How do you get a grip on a surface that offers so much backbone and so many small side chains? That is the problem at this site on signal peptidase I from Actinomadura, where loops rich in proline, alanine and glycine lie beside a few hydrophobic and charged groups. A binder has to fit against the nonpolar parts while giving partners to the polar atoms it covers. All the structures and binding outcomes we will follow are computed predictions, not measurements.

Here is the target: MEAFLLPAGTSPTDKQIVVNGRFLDNLGPVGDGHHAETGDWYLFLGADNYWKSAQVVQVRDHGHQVRFMGARQWMPVRGMTALREPPR

And here is our starting design, a minibinder of 92 residues: SRAEEEHALETFIQSLKVVIEEGATERQVKALIFAARLYLRRLRLSPELRRFYRAIIREFRRLLRRGASNEELRRAVRRVLREAIRKLRELQ

Predicted complex (target, then binder):
Amino acid sequence: MEAFLLPAGTSPTDKQIVVNGRFLDNLGPVGDGHHAETGDWYLFLGADNYWKSAQVVQVRDHGHQVRFMGARQWMPVRGMTALREPPR
Amino acid sequence: SRAEEEHALETFIQSLKVVIEEGATERQVKALIFAARLYLRRLRLSPELRRFYRAIIREFRRLLRRGASNEELRRAVRRVLREAIRKLRELQ
């Protein structure tokens, strides 16, 4: 999985997140009614306790499960935080 | 703390590398400035590292204000990348 460390000091509640020179808007945590799409970004807490983000390359189960870039496994996005690249 | 300083340099280096690969646009450089300001605002950094990030913010803002080309921005980002790697090695 190609997960990117967030800048040091980033909070999961910051309204704007920056990853690798990319501004992303924080849409907040997602629940069971959320439908992921290819190209979406999600924020999650890694096992090393650092916040990370990854981009979806594939979806299934009506967008309830995703495969992230560089990952082999399908995983739910429930409880992750949705990030969106602002228009332009 | 050293851990915070290393994390800040590591995430900044990660960002600098991606920006260079993707072309070093004005928007990407603004995002680098945003990250550097976040480090200065939220982390306890040594005086040396604070001066480093402040100088970067000044340089990038000057280039953006002058309407520097993407090629000029890319060269500046490369210089900063080399310096950031050097500083990370000094901590390790």

The binder faces the site with its first two helices and the loop after the second. Each mutant is made from the best design so far and compared with it.

## Mutant 1: L38F

We begin on helix 2 with L38F, replacing a leucine that rests against the target's Gly9 and Thr10. The mutant comes out far behind in the prediction. The phenylalanine touches target Pro7 and Gly9, but helix 1 loses contacts, including the hydrogen bond from binder Gln14 to the backbone of target Leu5. The larger ring probably shifts the way the whole binder sits.

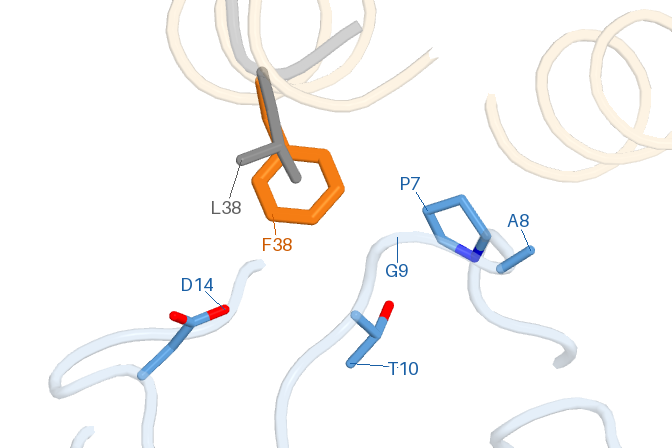
The L38F edit near target Pro7, Gly9 and Thr10, with the old side chain in gray, the new one in orange and target residues in blue. Dashes in these pictures mark polar contacts in a single prediction; the discussion ignores those that don't recur across predictions.

## Mutant 2: Y39F and L43F

Y39F takes the hydroxyl off a helix 2 tyrosine lying against target Pro7 and Ala8, while L43F enlarges a loop leucine that also touches Ala8. In the prediction, the pair comes out far behind. The binder can no longer be placed reliably, so we have no new contacts to read. A missing polar group or a crowded loop could each be responsible.

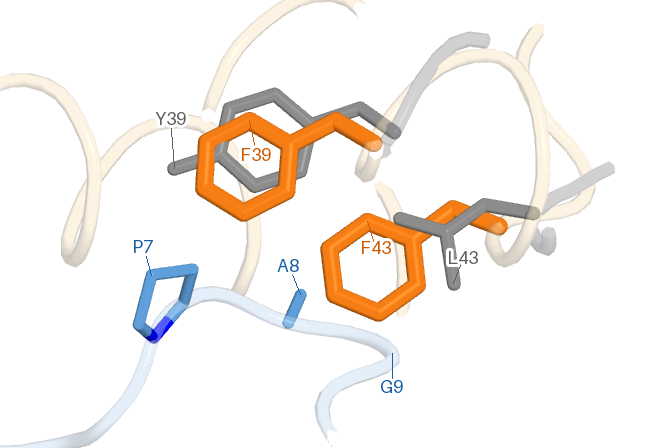
Y39F and L43F beside target Pro7, Ala8 and Gly9, with the mutant laid onto the earlier design's pose.

## Mutant 3: R27I and A31S

Earlier in helix 2, R27I replaces an arginine that leans on target Phe23, and A31S adds a hydroxyl to an alanine nestled among target Val18, Gly21 and Phe23. This mutant also comes out far behind in the prediction, and its position on the target is uncertain. Burying a hydroxyl in a nonpolar patch may be costly, but we cannot separate the two edits.

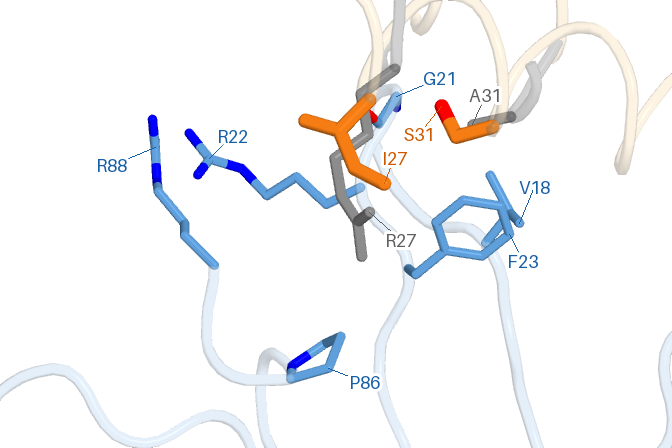
R27I and A31S, with target residues including Val18, Gly21 and Phe23.

## Mutant 4: Q14E and K30E

Next come Q14E and K30E. Gln14, on helix 1, touches target Phe4 and hydrogen-bonds to Asn20 and the Leu5 backbone, whereas Lys30, on helix 2, only grazes target Phe23. The prediction puts the mutant far behind, with no dependable bound structure. Glutamate cannot donate hydrogen bonds as glutamine does, which may matter here, though so may the charge reversal at position 30.

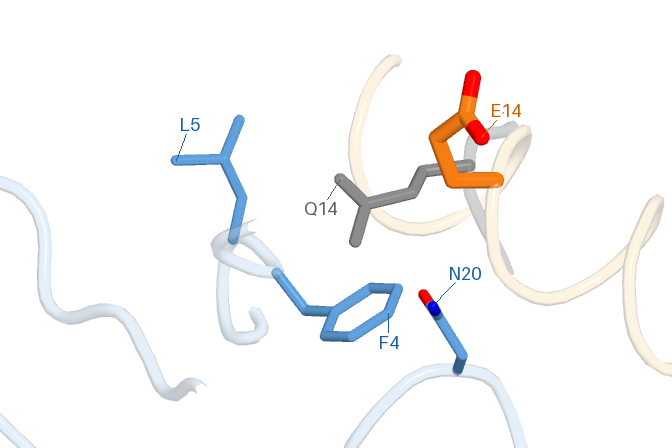
Q14E among target Phe4, Leu5 and Asn20.

## Mutant 5: E22R and L43F

E22R reverses the charge of a helix 1 glutamate just within reach of the target's Arg22, and L43F again replaces the leucine against target Ala8. Together they come out far behind in the prediction, leaving the binder's placement unresolved. Repulsion between arginines is plausible. So is crowding by the binder's Phe43, now shared by two mutants that trail badly.

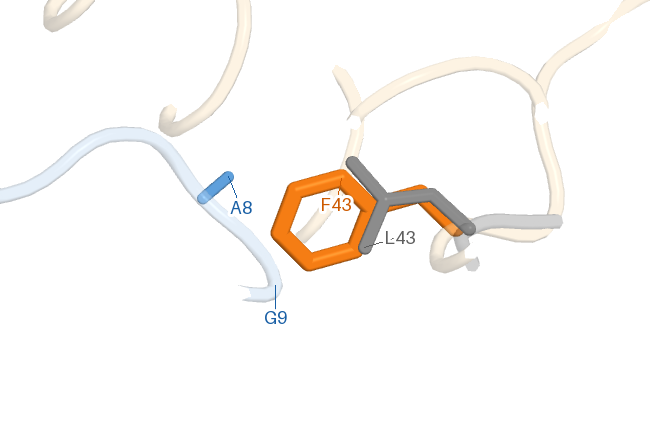
L43F near target Ala8 and Gly9, with the mutant superimposed on the earlier design's pose.

## Mutant 6: L38Q

Back at the leucine beside target Gly9 and Thr10, L38Q introduces a polar side chain of similar size. It comes out far behind in the prediction. The glutamine merely brushes target Asp14, and the losses elsewhere again include the bond from binder Gln14 to target Leu5. Taken with L38F, this suggests that leucine's shape and nonpolar character both help seat the binder.

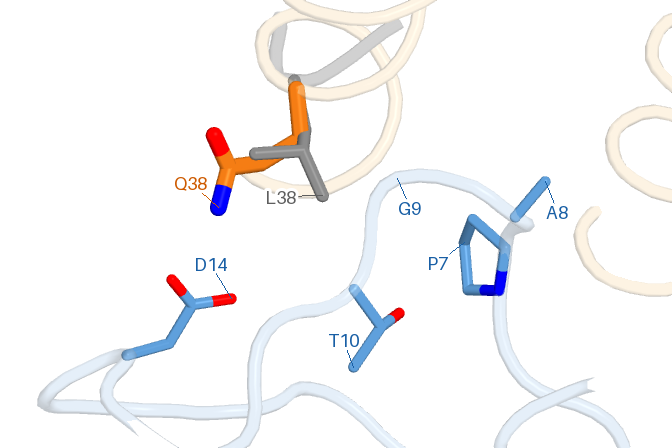
L38Q alongside target Gly9, Thr10 and Asp14.

## Mutant 7: Y39H

Y39H puts a smaller ring in place of the tyrosine against target Pro7 and Ala8. This mutant comes out ahead in the prediction. Histidine keeps both neighbours and adds a hydrogen bond to the Ala8 backbone, although binder Leu38 slips off target Gly9. A ring nitrogen seems well placed to satisfy the loop's exposed backbone. We carry Y39H forward.

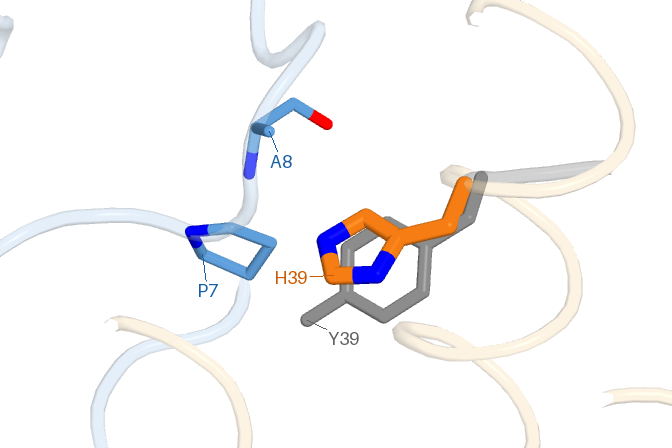
Y39H next to target Pro7 and Ala8.

## Mutant 8: A31M

A31M lengthens the helix 2 alanine, which now sits against target Gly21 and Phe23. In the prediction, it comes out far behind the best design so far. Methionine reaches target Val18 as well, but binder Gln14 loses its contact with target Phe4 and its hydrogen bonds to Leu5 and Asn20. The extra bulk likely props the binder away, so a local gain costs more elsewhere.

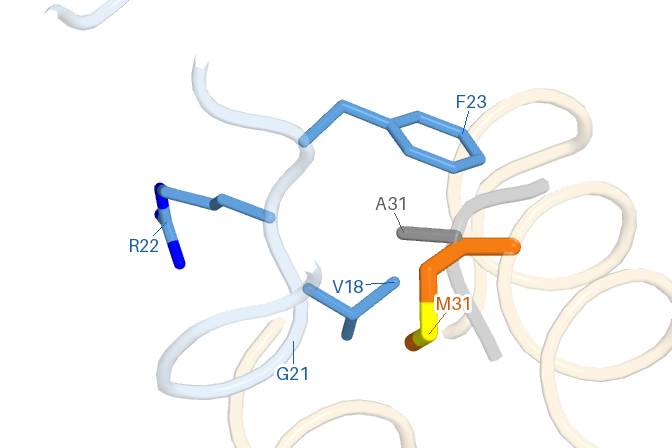
A31M facing target Val18, Gly21 and Phe23.

## Mutant 9: S15N and V18Y

S15N and V18Y enlarge two helix 1 residues that both touch target Asn20. The prediction has this mutant about level. Binder Asn15 hydrogen-bonds to the backbone of target Asn20 and Gly21, and binder Tyr18 extends to target Phe4. Other contacts appear too, but binder Gln14, Lys30 and Leu38 each lose some packing. Gains and losses may simply cancel, and neither edit is kept.

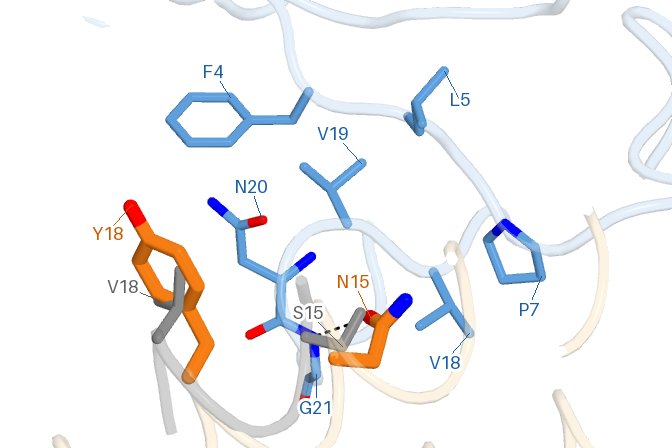
S15N and V18Y, with target residues including Phe4, Asn20 and Gly21.

## Mutant 10: T11S and L43I

T11S trims a methyl group from a helix 1 threonine lying along target Leu5, Leu6 and Pro7, and L43I reshapes the loop residue against target Ala8. The pair comes out ahead in the prediction. Serine touches only Leu5, and isoleucine stays on Ala8. Meanwhile binder His7 gains a hydrogen bond to the backbone of target Leu6, and binder Leu38 leaves target Thr10. Perhaps the smaller serine lets helix 1 settle closer, but neither edit is tested alone. Both join Y39H in the best design so far.

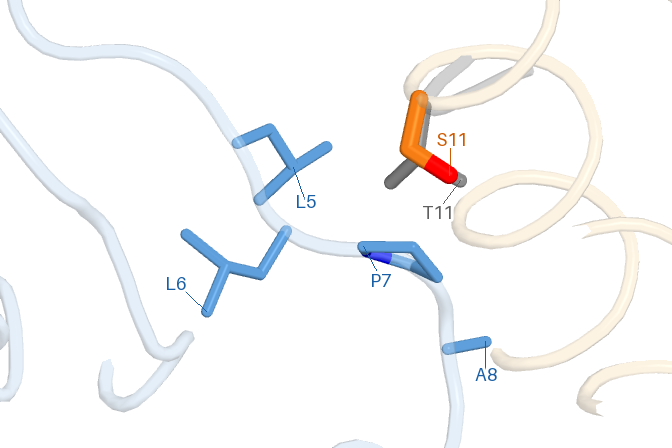
T11S along target Leu5, Leu6, Pro7 and Ala8.

## Mutant 11: H7W and R27N

H7W replaces that helix 1 histidine, which touches target Leu5, Ala8 and Tyr50 besides bonding to Leu6. R27N shortens an arginine that now only skims target Phe23 and Pro86. The mutant comes out roughly even in the prediction. Tryptophan preserves the histidine's contacts and adds target Trp51, while asparagine lightly touches target Gly21 and Phe23. Both rings carry an NH, which may explain why the backbone bond survives. We keep neither edit.

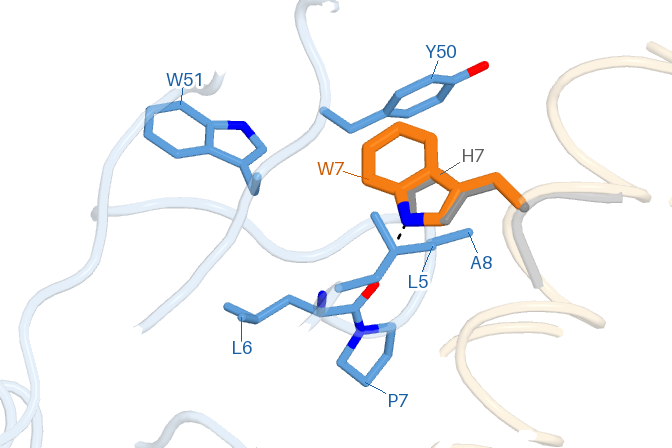
H7W among target Leu5, Leu6, Ala8, Tyr50 and Trp51.

## Mutant 12: E22N

The binder's Glu22 now forms a salt bridge with the target's Arg22, and E22N makes it shorter and neutral. This edit alone comes out far behind in the prediction. No trustworthy bound arrangement emerges, but the likely cost is the charge pair. That reading also fits the earlier mutant containing E22R.

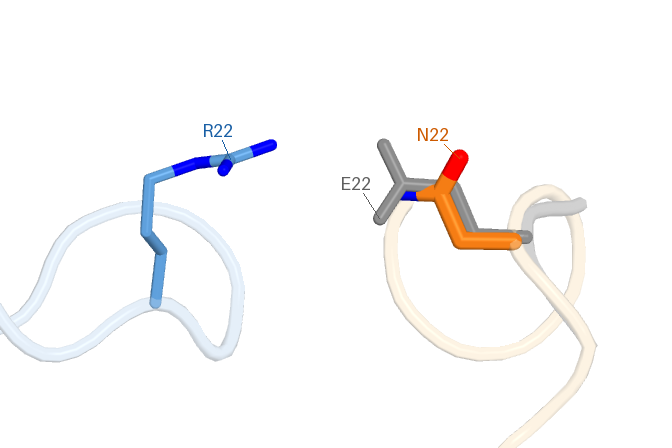
E22N opposite target Arg22, with the mutant laid onto the earlier design's pose.

## Mutant 13: Q14G

Q14G removes the side chain that touches target Phe4 and hydrogen-bonds to Leu5 and Asn20. The mutant comes out behind in the prediction. Glycine retains only a glancing contact with Asn20. Losing the amide's hydrogen bonds is the probable reason, and glycine may also loosen the helix.

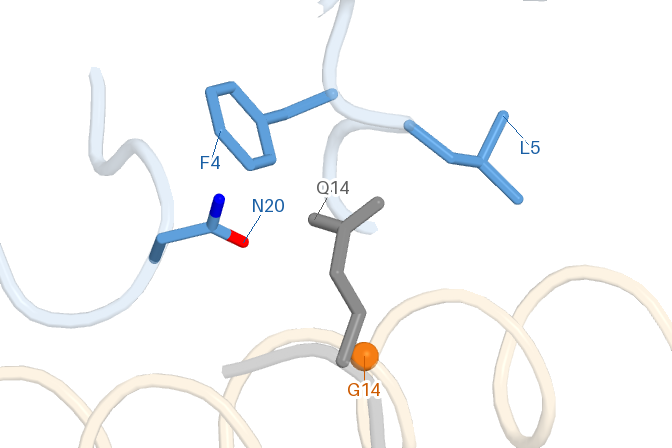
Q14G beside target Phe4, Leu5 and Asn20.

## Mutant 14: H7M and I43W

H7M replaces the histidine bonded to the target's Leu6 backbone, and I43W puts a large ring where isoleucine meets target Ala8. The prediction leaves this mutant far behind, without a clear position on the target. Methionine cannot supply the ring's hydrogen bond, and tryptophan may crowd the loop, so either edit could be the cause.

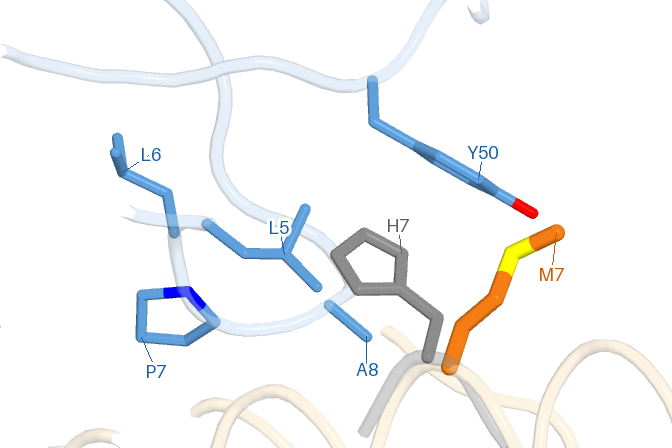
H7M near target Leu5, Leu6, Ala8 and Tyr50, with the mutant overlaid on the earlier design's pose.

## Mutant 15: R27K and F34Q

On helix 2, R27K swaps one positive residue for another at the fringe of target Phe23 and Pro86, while F34Q replaces a ring lying on target Val18 and Phe23. The two come out far behind in the prediction, and the complex is too uncertain to interpret. Chemistry points toward the loss of hydrophobic cover, though this mutant alone cannot establish that.

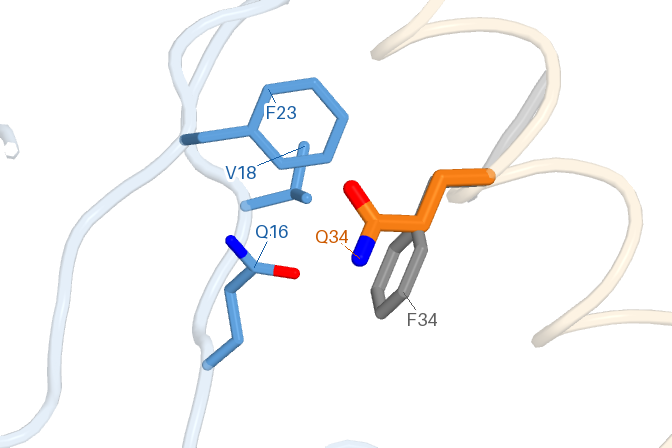
F34Q near target Gln16, Val18 and Phe23, with the mutant set onto the earlier design's pose.

## Mutant 16: R27K

Now take R27K by itself, changing only the arginine that skims target Phe23 and Pro86. It comes out about level in the prediction and is not kept. Lysine still makes slight contact with Phe23. Since this swap is tolerated, F34Q is very likely what set the previous mutant back.

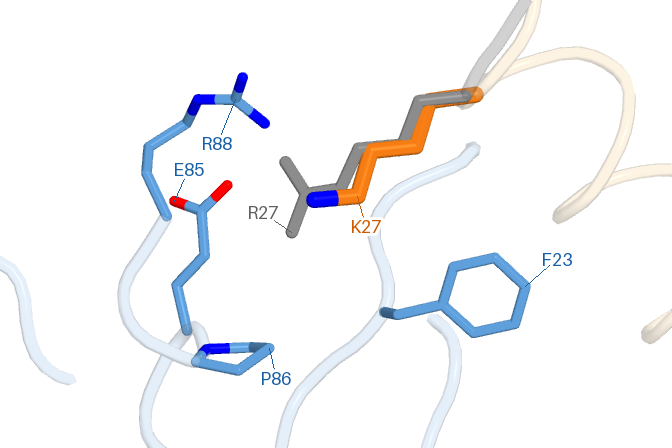
R27K, with target residues including Phe23 and Pro86.

## What this target wants

The best design overall is mutant 10, which carries T11S, Y39H and L43I. It comes out far ahead of the start in the prediction, and its interface is modelled with confidence.

Here is its sequence: SRAEEEHALESFIQSLKVVIEEGATERQVKALIFAARLHLRRIRLSPELRRFYRAIIREFRRLLRRGASNEELRRAVRRVLREAIRKLRELQ

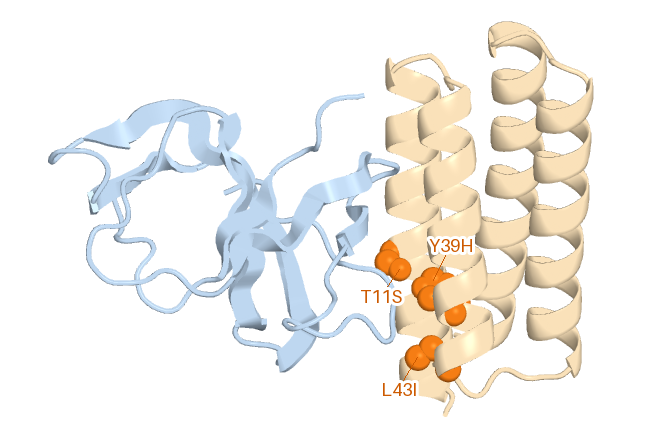
The whole final complex, with the target in pale blue, the binder in pale orange and the T11S, Y39H and L43I side chains as orange spheres.

So what should you take away? The predictions favor a binder that offers hydrogen bonds to the target's loop backbone. The binder's Gln14, His7, His39 and Arg42 do this for target Leu5, Leu6, Ala8 and Gly9, respectively. That argues for an amide at 14, histidine at 39 and a hydrogen-bonding ring at 7, where tryptophan also appears acceptable. They also favor an acid at binder position 22, facing target Arg22. Binder Arg42 forms a salt bridge too, with target Asp14, although no edit tests it.

Over the target's Val18 and Phe23 patch, the predictions favor a hydrophobic ring at binder position 34 and a small alanine at 31. They prefer leucine at 38 to either replacement, even though its direct contacts fade in later designs. Serine at 11 and isoleucine at 43 are favored as a pair, while 15, 18 and 27 tolerate some change without a predicted gain.

They discourage removing the amide at 14 or the negative charge at 22, making 34 or 38 polar, and adding bulk at 31 or 38. Large rings at 43 are suspect as well, though they only ever appear alongside another edit. At this site, predicted binding seems to benefit most from side chains that fit closely enough to let the backbone hydrogen bonds form.